Engineer: Which surface of the target, a bacteriophage protein from Xenorhabdus, does this antibody Fv cover?

The target sequence is: MINERLIFTETELSEFNDLMINSFLAQKLNLPLSGNARIWFAGEVDVQLKDGTKFDFNDPNIALPLIVKNKINIDHRESIKVGALASLSGFQHISAVDKAPVRAAMKVLLMMDRIEL

The starting design is: VH: DVQLQESGPSLVKPSQTLSLTCSVTGDSITSDAWSWIRKFPGNRLEYMGYVLTERYADYNPSLKSRISITRDTSKNQYYLDLNSVTTEDTATYYCANGELQYWGQGTLVTVSA VL: DIVLTQSPATLSVTPGNSVSLSCRASQSVESHLHWYQQKSHESPRLLIKAASTLMSGIPSRFSGSGSGTDFTLSINSVETEDFGMYFCQQTYSDVMTFGGGTKLEIK

Here is the predicted structure of the unmutated complex.
Amino acid sequence: MINERLIFTETELSEFNDLMINSFLAQKLNLPLSGNARIWFAGEVDVQLKDGTKFDFNDPNIALPLIVKNKINIDHRESIKVGALASLSGFQHISAVDKAPVRAAMKVLLMMDRIEL
Amino acid sequence: DVQLQESGPSLVKPSQTLSLTCSVTGDSITSDAWSWIRKFPGNRLEYMGYVLTERYADYNPSLKSRISITRDTSKNQYYLDLNSVTTEDTATYYCANGELQYWGQGTLVTVSA
Amino acid sequence: DIVLTQSPATLSVTPGNSVSLSCRASQSVESHLHWYQQKSHESPRLLIKAASTLMSGIPSRFSGSGSGTDFTLSINSVETEDFGMYFCQQTYSDVMTFGGGTKLEIK
Repeated sequence: MINERLIFTETELSEFNDLMINSFLAQKLNLPLSGNARIWFAGEVDVQLKDGTKFDFNDPNIALPLIVKNKINIDHRESIKVGALASLSGFQHISAVDKAPVRAAMKVLLMMDRIEL
Repeated sequence: DVQLQESGPSLVKPSQTLSLTCSVTGDSITSDAWSWIRKFPGNRLEYMGYVLTERYADYNPSLKSRISITRDTSKNQYYLDLNSVTTEDTATYYCANGELQYWGQGTLVTVSA
Repeated sequence: DIVLTQSPATLSVTPGNSVSLSCRASQSVESHLHWYQQKSHESPRLLIKAASTLMSGIPSRFSGSGSGTDFTLSINSVETEDFGMYFCQQTYSDVMTFGGGTKLEIK
């Protein structure tokens, strides 16, 4: 089922901090959360799962499977003036640029109709 | 430093729409989610909802049929619209950021014929 | 909805003494419990987030403890500026709720 409330534009995503990205990804993946993933905080509060682990895309063990499973390209060409360009393989118009390459990929996931883990 | 200020009417008639504005200074409203909270006579606080983007807001289920929270990034403001008010909506209305760390001063809204 | 029950409703204390304020949740909120102070004619002020994290600028005489369903706000050596209302708030569930408050007043 597609939840349109969890599909964002690149402009919206450019405003998101890491907590917002983590929270929306966890909701989009329907993860078993400890607490309310929809609570937005400026600062250091992490998204926790019921098993006590944290959902944080800055952890490569979380981000890399998502990038590979969902076929996200990351492009570091010099013509890309801010960090890296991430895009959905086969759908190049679904793309985001970010100083952090992995965050660019996470933003592409939030632009997609559905994502898999 | 982030500062918030509520503005709007202090008196609203039953069945009308209560409309309030929160003006934010010291930061862009795009950097956070932005909330409305109200305090009833008798010191009961109720979280009403928040707005995150032009298309994303979430509301207390008890209000969901009558509430709208929206933002205008060009004015650095966000708004509360509460439809079909009754005397039970008489309260002090506060705006606040998503973590409820920064609060406005509050504005008393009385619903009375 | 998760109900937060604060006790006592009113607590009278002589400045210099220490007090503890209780907040009990109807179901576990883990550590997603926050404490606010509200003085007369002021807006609420966040004192402690996530049960025990003291906010910047809040005096060290304030502390929070607890997890799950039973939470305590402690004030060591109450000062005259501490009198007012204290509210707990949970952010664990989709519907965030506040406690009914404890009034801290001068004895």

Analyst: It covers two neighboring regions. One runs from target Arg5 to Phe24, with acidic Glu12 and Glu15 and hydrophobic Phe16 and Met20. The other is a loop from Ser34 to Ala42, carrying Arg38, Trp40 and Phe41. Numbering is sequential along each chain. All structures and binding effects here are computed rather than measured, and may be mistaken.

Engineer: What comes of the first trial, serine in place of heavy-chain Ala57?

Analyst: Predicted binding is about the same. This CDR-H2 residue hydrogen-bonds to target Arg5 through its backbone, which serine does too. The starting design remains the running best.

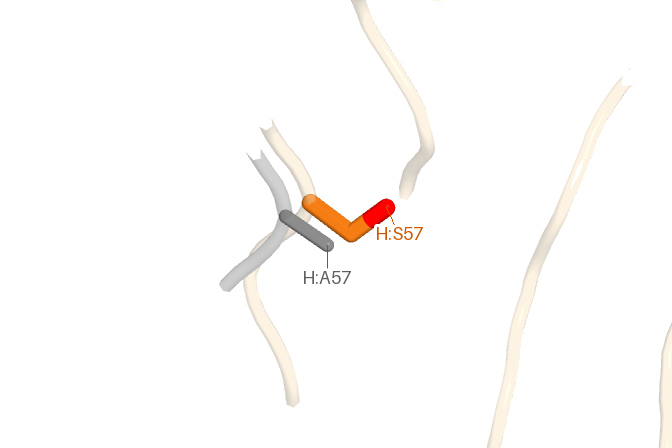
Serine in place of heavy-chain Ala57, with the old side chain gray and the new orange; target residues, blue in close-ups, are too distant to appear here. Only one of the repeated predictions is pictured each time, with dashes for its possible hydrogen bonds; only those that persist from model to model count as bonds in the text.

Engineer: And leucine in place of heavy-chain Arg55, with lysine in place of light-chain Tyr92?

Analyst: Computed binding goes down sharply, so neither is kept. Arg55 had a salt bridge to target Glu12 and a hydrogen bond to the Ile7 backbone. Tyr92 lay against target Gly35 and hydrogen-bonded to Asn36 and Lys50. The variant cannot be placed reliably, so its contacts are unknown.

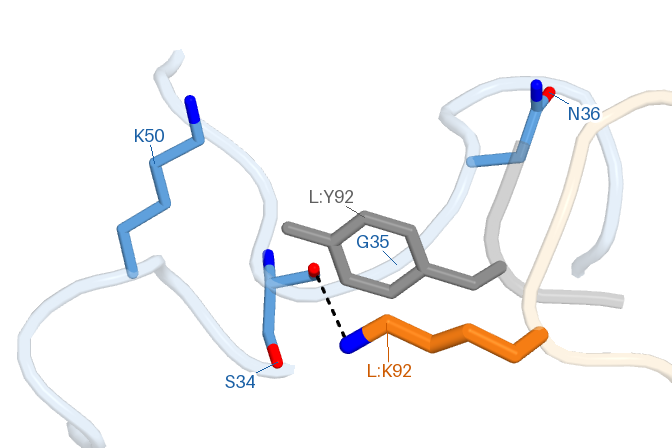
Lysine in place of light-chain Tyr92, with target Ser34, Gly35, Asn36 and Lys50.

Engineer: What about asparagine in place of heavy-chain Gly98 and alanine in place of light-chain Met96?

Analyst: The predicted effect is positive, and this becomes the running best. Asn98, in CDR-H3, only grazes target Trp40, as glycine did. Ala96 brushes target Ile39, where methionine had no consistent contact. Heavy-chain Tyr50 gains a hydrogen bond to the target Arg38 backbone. These small differences single out neither change.

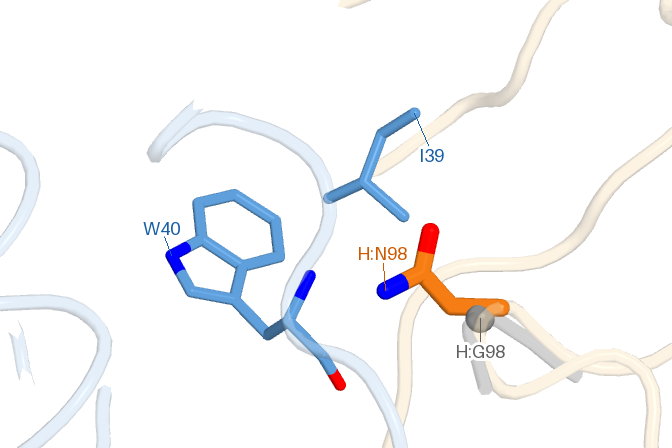
Asparagine in place of heavy-chain Gly98, near target Ile39 and Trp40.

Engineer: And serine in place of heavy-chain Glu99, with tryptophan in place of light-chain Asp94?

Analyst: Predicted binding is much stronger, and both join the running best. Ser99 rests against target Phe41, where glutamate met Ala42. Trp94, in CDR-L3, trades a salt bridge with target Arg38 for packing, an arrangement that suits a broad ring and arginine's flat end. Heavy-chain Tyr50 loses its new hydrogen bond, but Asn98 now bonds to the backbone of target Arg38 and Trp40. Either change could be responsible.

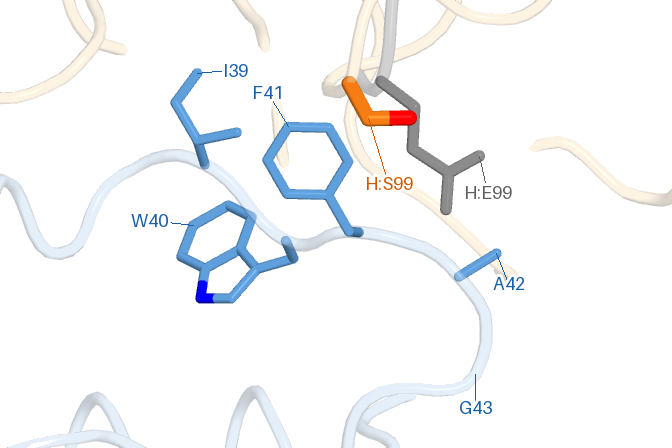
Serine in place of heavy-chain Glu99, beside target Ile39 through Gly43.

Engineer: How do methionine in place of heavy-chain Leu52 and leucine in place of heavy-chain Ala57 fare?

Analyst: The predicted effect is strongly negative. Met52 keeps leucine's partners, target Phe16, Met20, Phe24 and Trp40, but Leu57 loses the backbone bond to target Arg5. The binder shifts, and heavy-chain Thr53 lets go of target Glu12. CDR-H2 may not accommodate these shapes, and both are dropped.

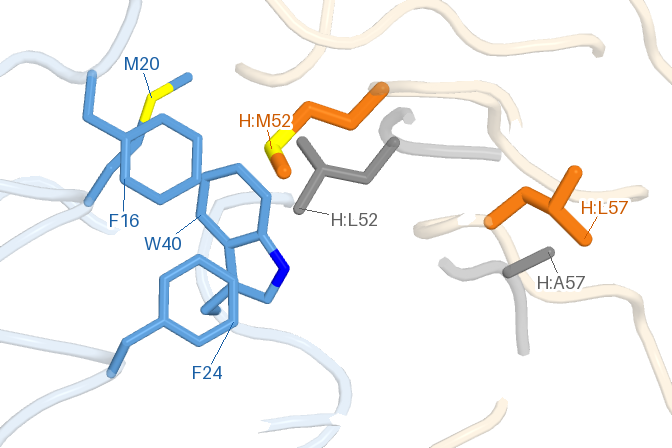
Methionine in place of heavy-chain Leu52 and leucine in place of Ala57, with target Phe16, Met20, Phe24 and Trp40.

Engineer: What about lysine in place of heavy-chain Arg55 and asparagine in place of light-chain Glu30?

Analyst: Predicted binding is far weaker. Lysine keeps the charge but hardly reaches target Ile7 or Glu12, perhaps because bridging them takes arginine's forked end. Asn30 gives up glutamate's hydrogen bond to target Ser34 and salt bridge to Lys50, and the binder moves. The running best stands.

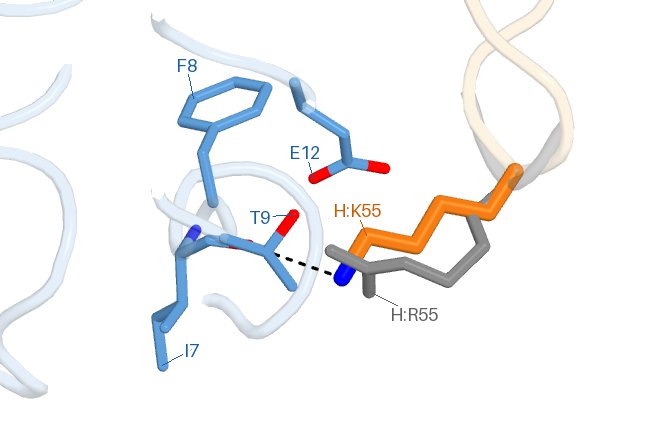
Lysine in place of heavy-chain Arg55, with target Ile7, Phe8, Thr9 and Glu12.

Engineer: And phenylalanine in place of heavy-chain Arg55, alone?

Analyst: Computed binding goes down steeply. The ring lies against target Glu12 but can supply neither the salt bridge nor the bond to Ile7. The binder shifts, taking heavy-chain Leu52 off target Phe16. This single change suggests that arginine's polar contacts anchor CDR-H2, and Arg55 stays.

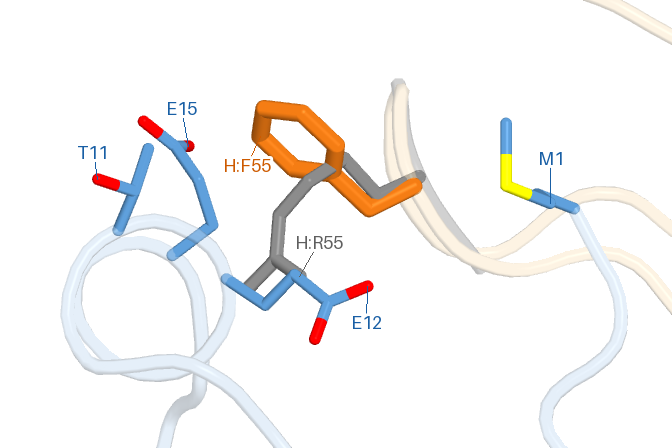
Phenylalanine in place of heavy-chain Arg55, the old binder laid onto the new pose, with target Met1, Thr11, Glu12 and Glu15.

Engineer: What follows from serine in place of heavy-chain Ala57 with arginine in place of heavy-chain Ser99?

Analyst: The predicted effect is very negative, and the pair is discarded. Ser57 keeps the bond to target Arg5. Arg99 exchanges serine's contact with target Phe41 for Trp40 packing and a backbone bond to Ala42, while heavy-chain Asn98 loses its bonds to the target backbone. Since Ser57 was neutral earlier, the bulky arginine is the likelier cause.

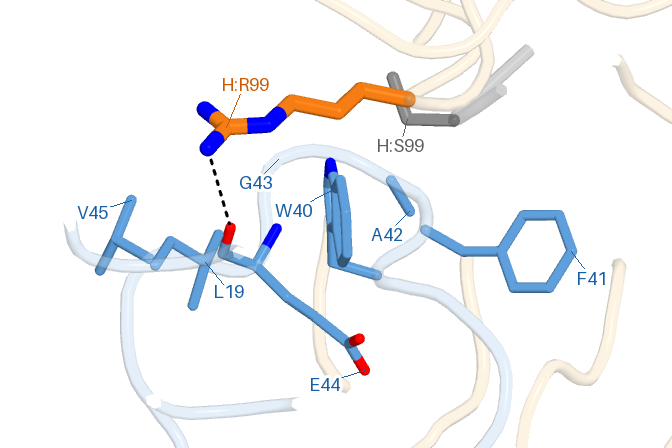
Arginine in place of heavy-chain Ser99, with target Leu19 and Trp40 through Val45.

Engineer: And glutamine in place of light-chain Trp94?

Analyst: Predicted binding is much weaker. Glutamine only skims target Asn36 and Arg38, where tryptophan packed against the arginine. Heavy-chain Tyr56, Ala57 and Asp58 also lose contacts with target Arg5. The ring may steady the interface beyond its own site, and it is retained.

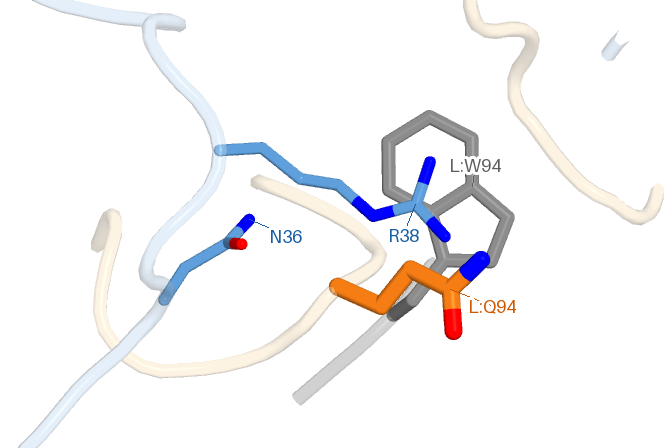
Glutamine in place of light-chain Trp94, near target Asn36 and Arg38.

Engineer: How about serine in place of light-chain Glu30 and methionine in place of light-chain His34?

Analyst: Computed binding goes down a long way. In CDR-L1, the short, uncharged Ser30 loses the bonds to target Ser34 and Lys50. Met34 finds no lasting partner, whereas histidine lay against target Phe41. Either loss could matter, and neither change is kept.

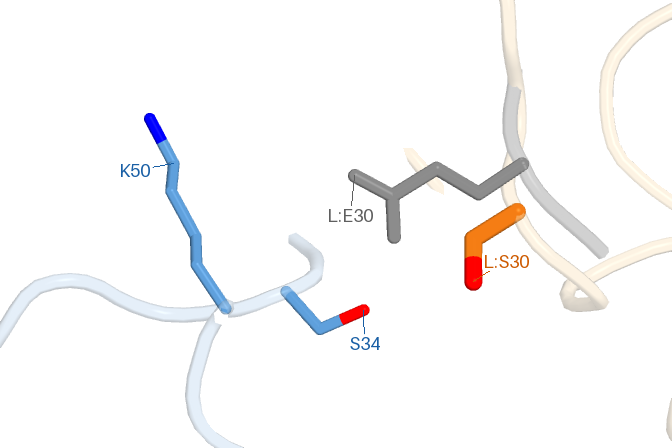
Serine in place of light-chain Glu30, with target Ser34 and Lys50.

Engineer: And tryptophan in place of heavy-chain Tyr50, with alanine in place of heavy-chain Ser99?

Analyst: The predicted effect is roughly neutral. Trp50 still meets target Arg38 and Trp40, and Ala99 still meets Phe41. Contacts with target Arg5 disappear while others form with Asn3, Arg38 and Ala42, possibly balancing out. The running best is unchanged.

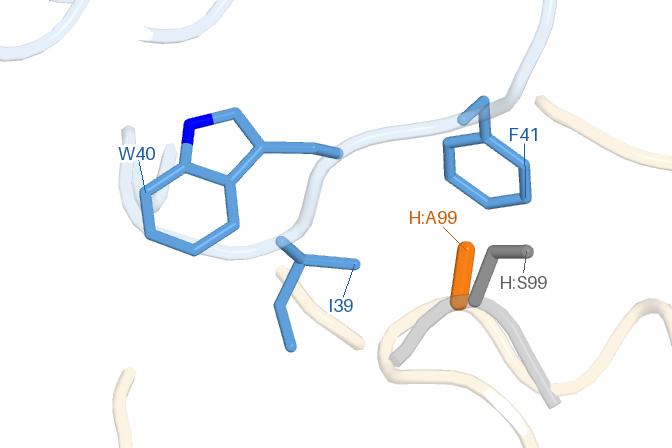
Alanine in place of heavy-chain Ser99, with target Ile39, Trp40 and Phe41.

Engineer: What does valine in place of heavy-chain Ala33 do?

Analyst: It makes predicted binding far weaker. Alanine, in CDR-H1, sat against target Trp40; valine loses that and merely brushes Met20. Heavy-chain Leu52 also parts from target Trp40, and Thr53 from target Phe16. The space seems too tight for a branched side chain, so alanine stays.

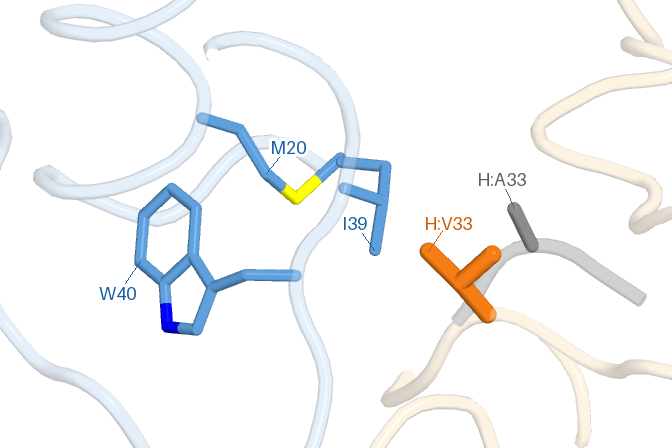
Valine in place of heavy-chain Ala33, with target Met20, Ile39 and Trp40.

Engineer: And glutamate in place of heavy-chain Asp58, with glutamine in place of light-chain Thr91?

Analyst: Computed binding hardly moves, and the running best holds. Glu58 keeps the salt bridge to target Arg38 but not the one to Arg5. Gln91, like threonine, touches target Ile39 and bonds to Asn36 through its backbone. New light-chain contacts with target Asn36 may offset the loss.

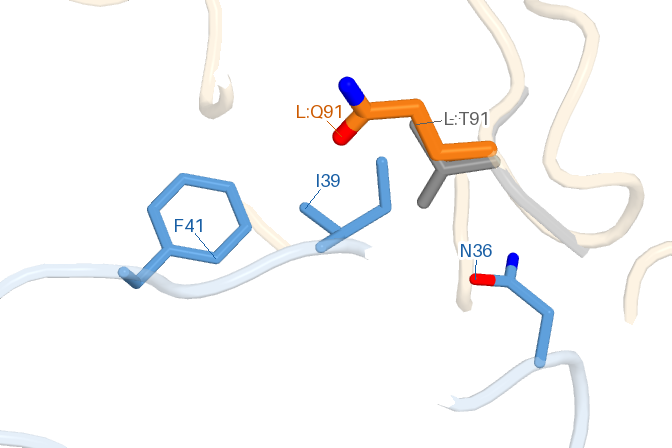
Glutamine in place of light-chain Thr91, with target Asn36, Ile39 and Phe41.

Engineer: What about tryptophan in place of heavy-chain Asn98 and asparagine in place of light-chain Trp94?

Analyst: The predicted effect is heavily negative. Trp98 packs against target Met20, Ile39 and Trp40 but forfeits asparagine's bonds to the target backbone. Asn94 hydrogen-bonds to target Asn36 instead of covering Arg38, and the binder shifts. The new contacts apparently cannot replace the old, and both changes are dropped.

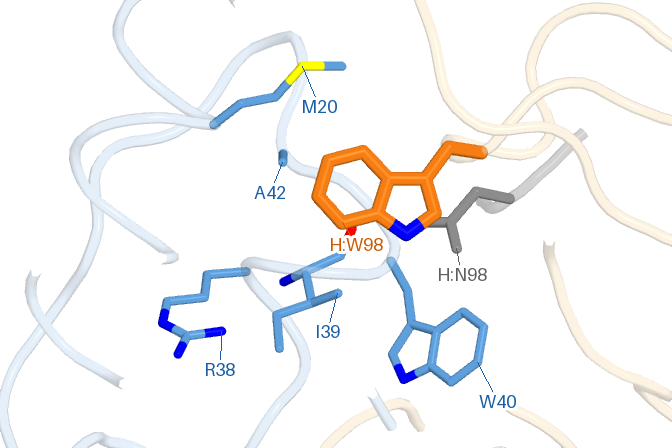
Tryptophan in place of heavy-chain Asn98, with target Met20, Arg38, Ile39, Trp40 and Ala42.

Engineer: And phenylalanine in place of heavy-chain Tyr50?

Analyst: Computed binding goes up, making this the running best. Both rings pack against target Arg38 and Trp40, so the contacts do not explain the gain. One possibility is that tyrosine's hydroxyl, no longer bonded to the target, was costly to bury.

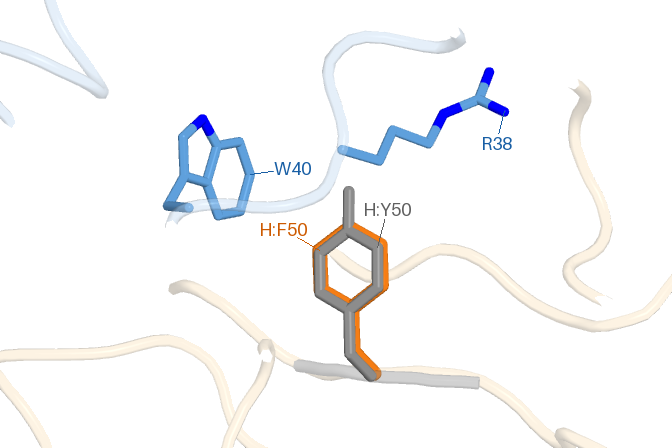
Phenylalanine in place of heavy-chain Tyr50, with target Arg38 and Trp40.

Engineer: How do asparagine in place of heavy-chain Thr53 and tyrosine in place of heavy-chain Arg55 fare?

Analyst: Predicted binding is much weaker, and neither is kept. Thr53 had hydrogen-bonded to target Glu12 and touched Phe16, while Arg55 linked target Glu12 and Ile7. No dependable placement emerges for the variant, though disturbing both partners of Glu12 is a plausible cause.

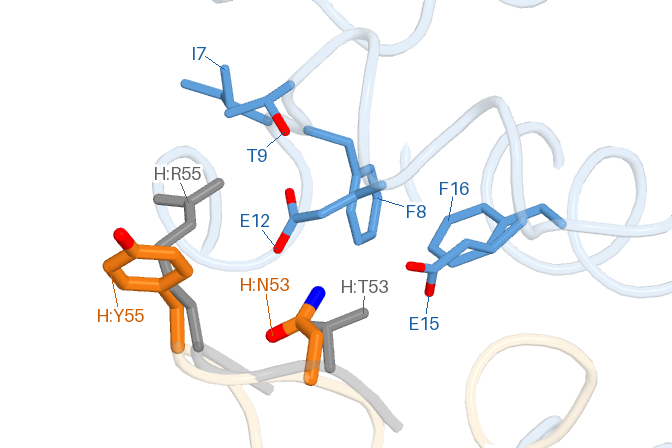
Asparagine in place of heavy-chain Thr53 and tyrosine in place of Arg55, laid onto the earlier design's pose, with target Ile7, Glu12, Glu15 and Phe16.

Engineer: What about glycine in place of heavy-chain Asn98?

Analyst: Computed binding goes down sharply. Without a side chain, this position loses its Trp40 packing and its bonds to the backbone of target Arg38 and Trp40. A new backbone bond from heavy-chain Ser99 to target Trp40 apparently cannot compensate. This isolates asparagine's value in the running best, where it stays.

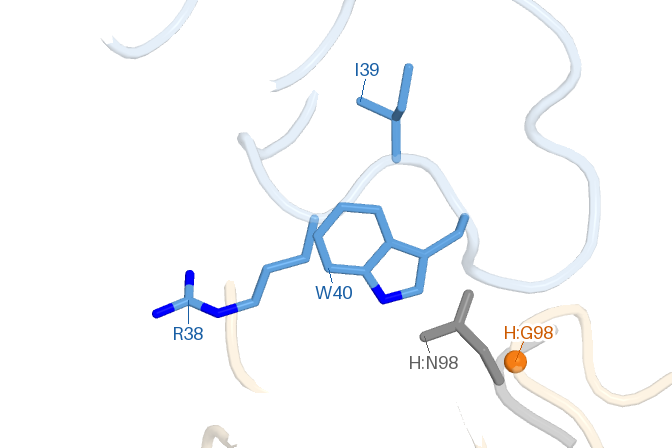
Glycine in place of heavy-chain Asn98, with target Arg38, Ile39 and Trp40.

Engineer: And glutamate in place of heavy-chain Ser99, with serine in place of light-chain Tyr92?

Analyst: The predicted effect is strongly negative, so both are discarded. Glu99 only grazes target Phe41, where serine packed. Ser92 keeps the backbone bond to target Asn36 but loses tyrosine's contacts with Gly35 and Lys50. The binder shifts, shedding packing around target Trp40 and Phe41, and the blame cannot be divided.

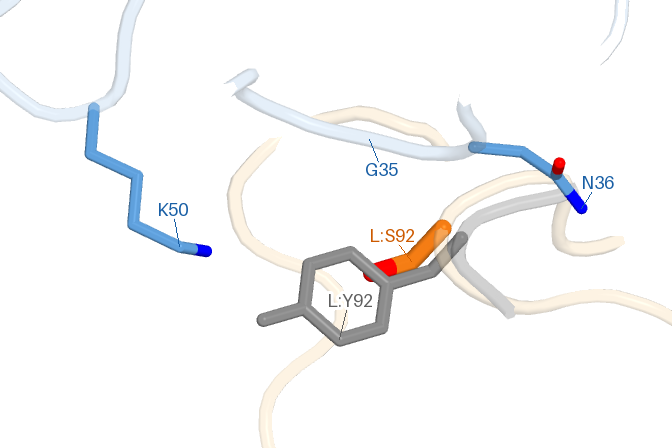
Serine in place of light-chain Tyr92, with target Gly35, Asn36 and Lys50.

Engineer: Which design is best overall?

Analyst: The one carrying heavy-chain Phe50, Asn98 and Ser99 with light-chain Trp94 and Ala96. Its predicted binding is far stronger than the starting design's, and its interface is modelled with confidence.

Its sequence is: VH: DVQLQESGPSLVKPSQTLSLTCSVTGDSITSDAWSWIRKFPGNRLEYMGFVLTERYADYNPSLKSRISITRDTSKNQYYLDLNSVTTEDTATYYCANNSLQYWGQGTLVTVSA VL: DIVLTQSPATLSVTPGNSVSLSCRASQSVESHLHWYQQKSHESPRLLIKAASTLMSGIPSRFSGSGSGTDFTLSINSVETEDFGMYFCQQTYSWVATFGGGTKLEIK

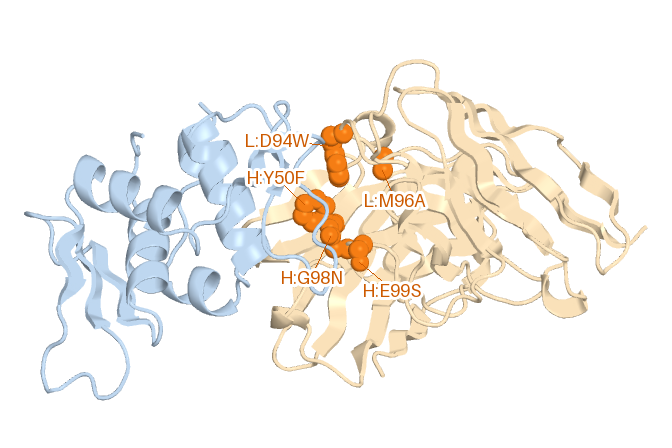
The whole final complex, target pale blue and binder pale orange, with side chains that differ from the start as orange spheres.

Engineer: So what does this target want from a binder?

Analyst: Around target Glu12, the predictions favor arginine at heavy-chain 55 and threonine at 53. Heavy-chain Leu52 covers the hydrophobic patch nearby, and an acid at heavy-chain 58 pairs with target Arg38.

Along the target loop, they favor asparagine at heavy-chain 98 to bond to the backbone, and aromatic rings against target Arg38: tryptophan at light-chain 94 and phenylalanine at heavy-chain 50. Small residues suit target Trp40 and Phe41, with alanine at heavy-chain 33 and serine, or perhaps alanine, at 99. Light-chain Glu30 and Tyr92 engage target Lys50, though their importance is inferred only from paired changes.

The predictions argue against replacing heavy-chain Arg55 or Asn98, giving up the ring at light-chain 94, or adding bulk at heavy-chain 33 and probably 99.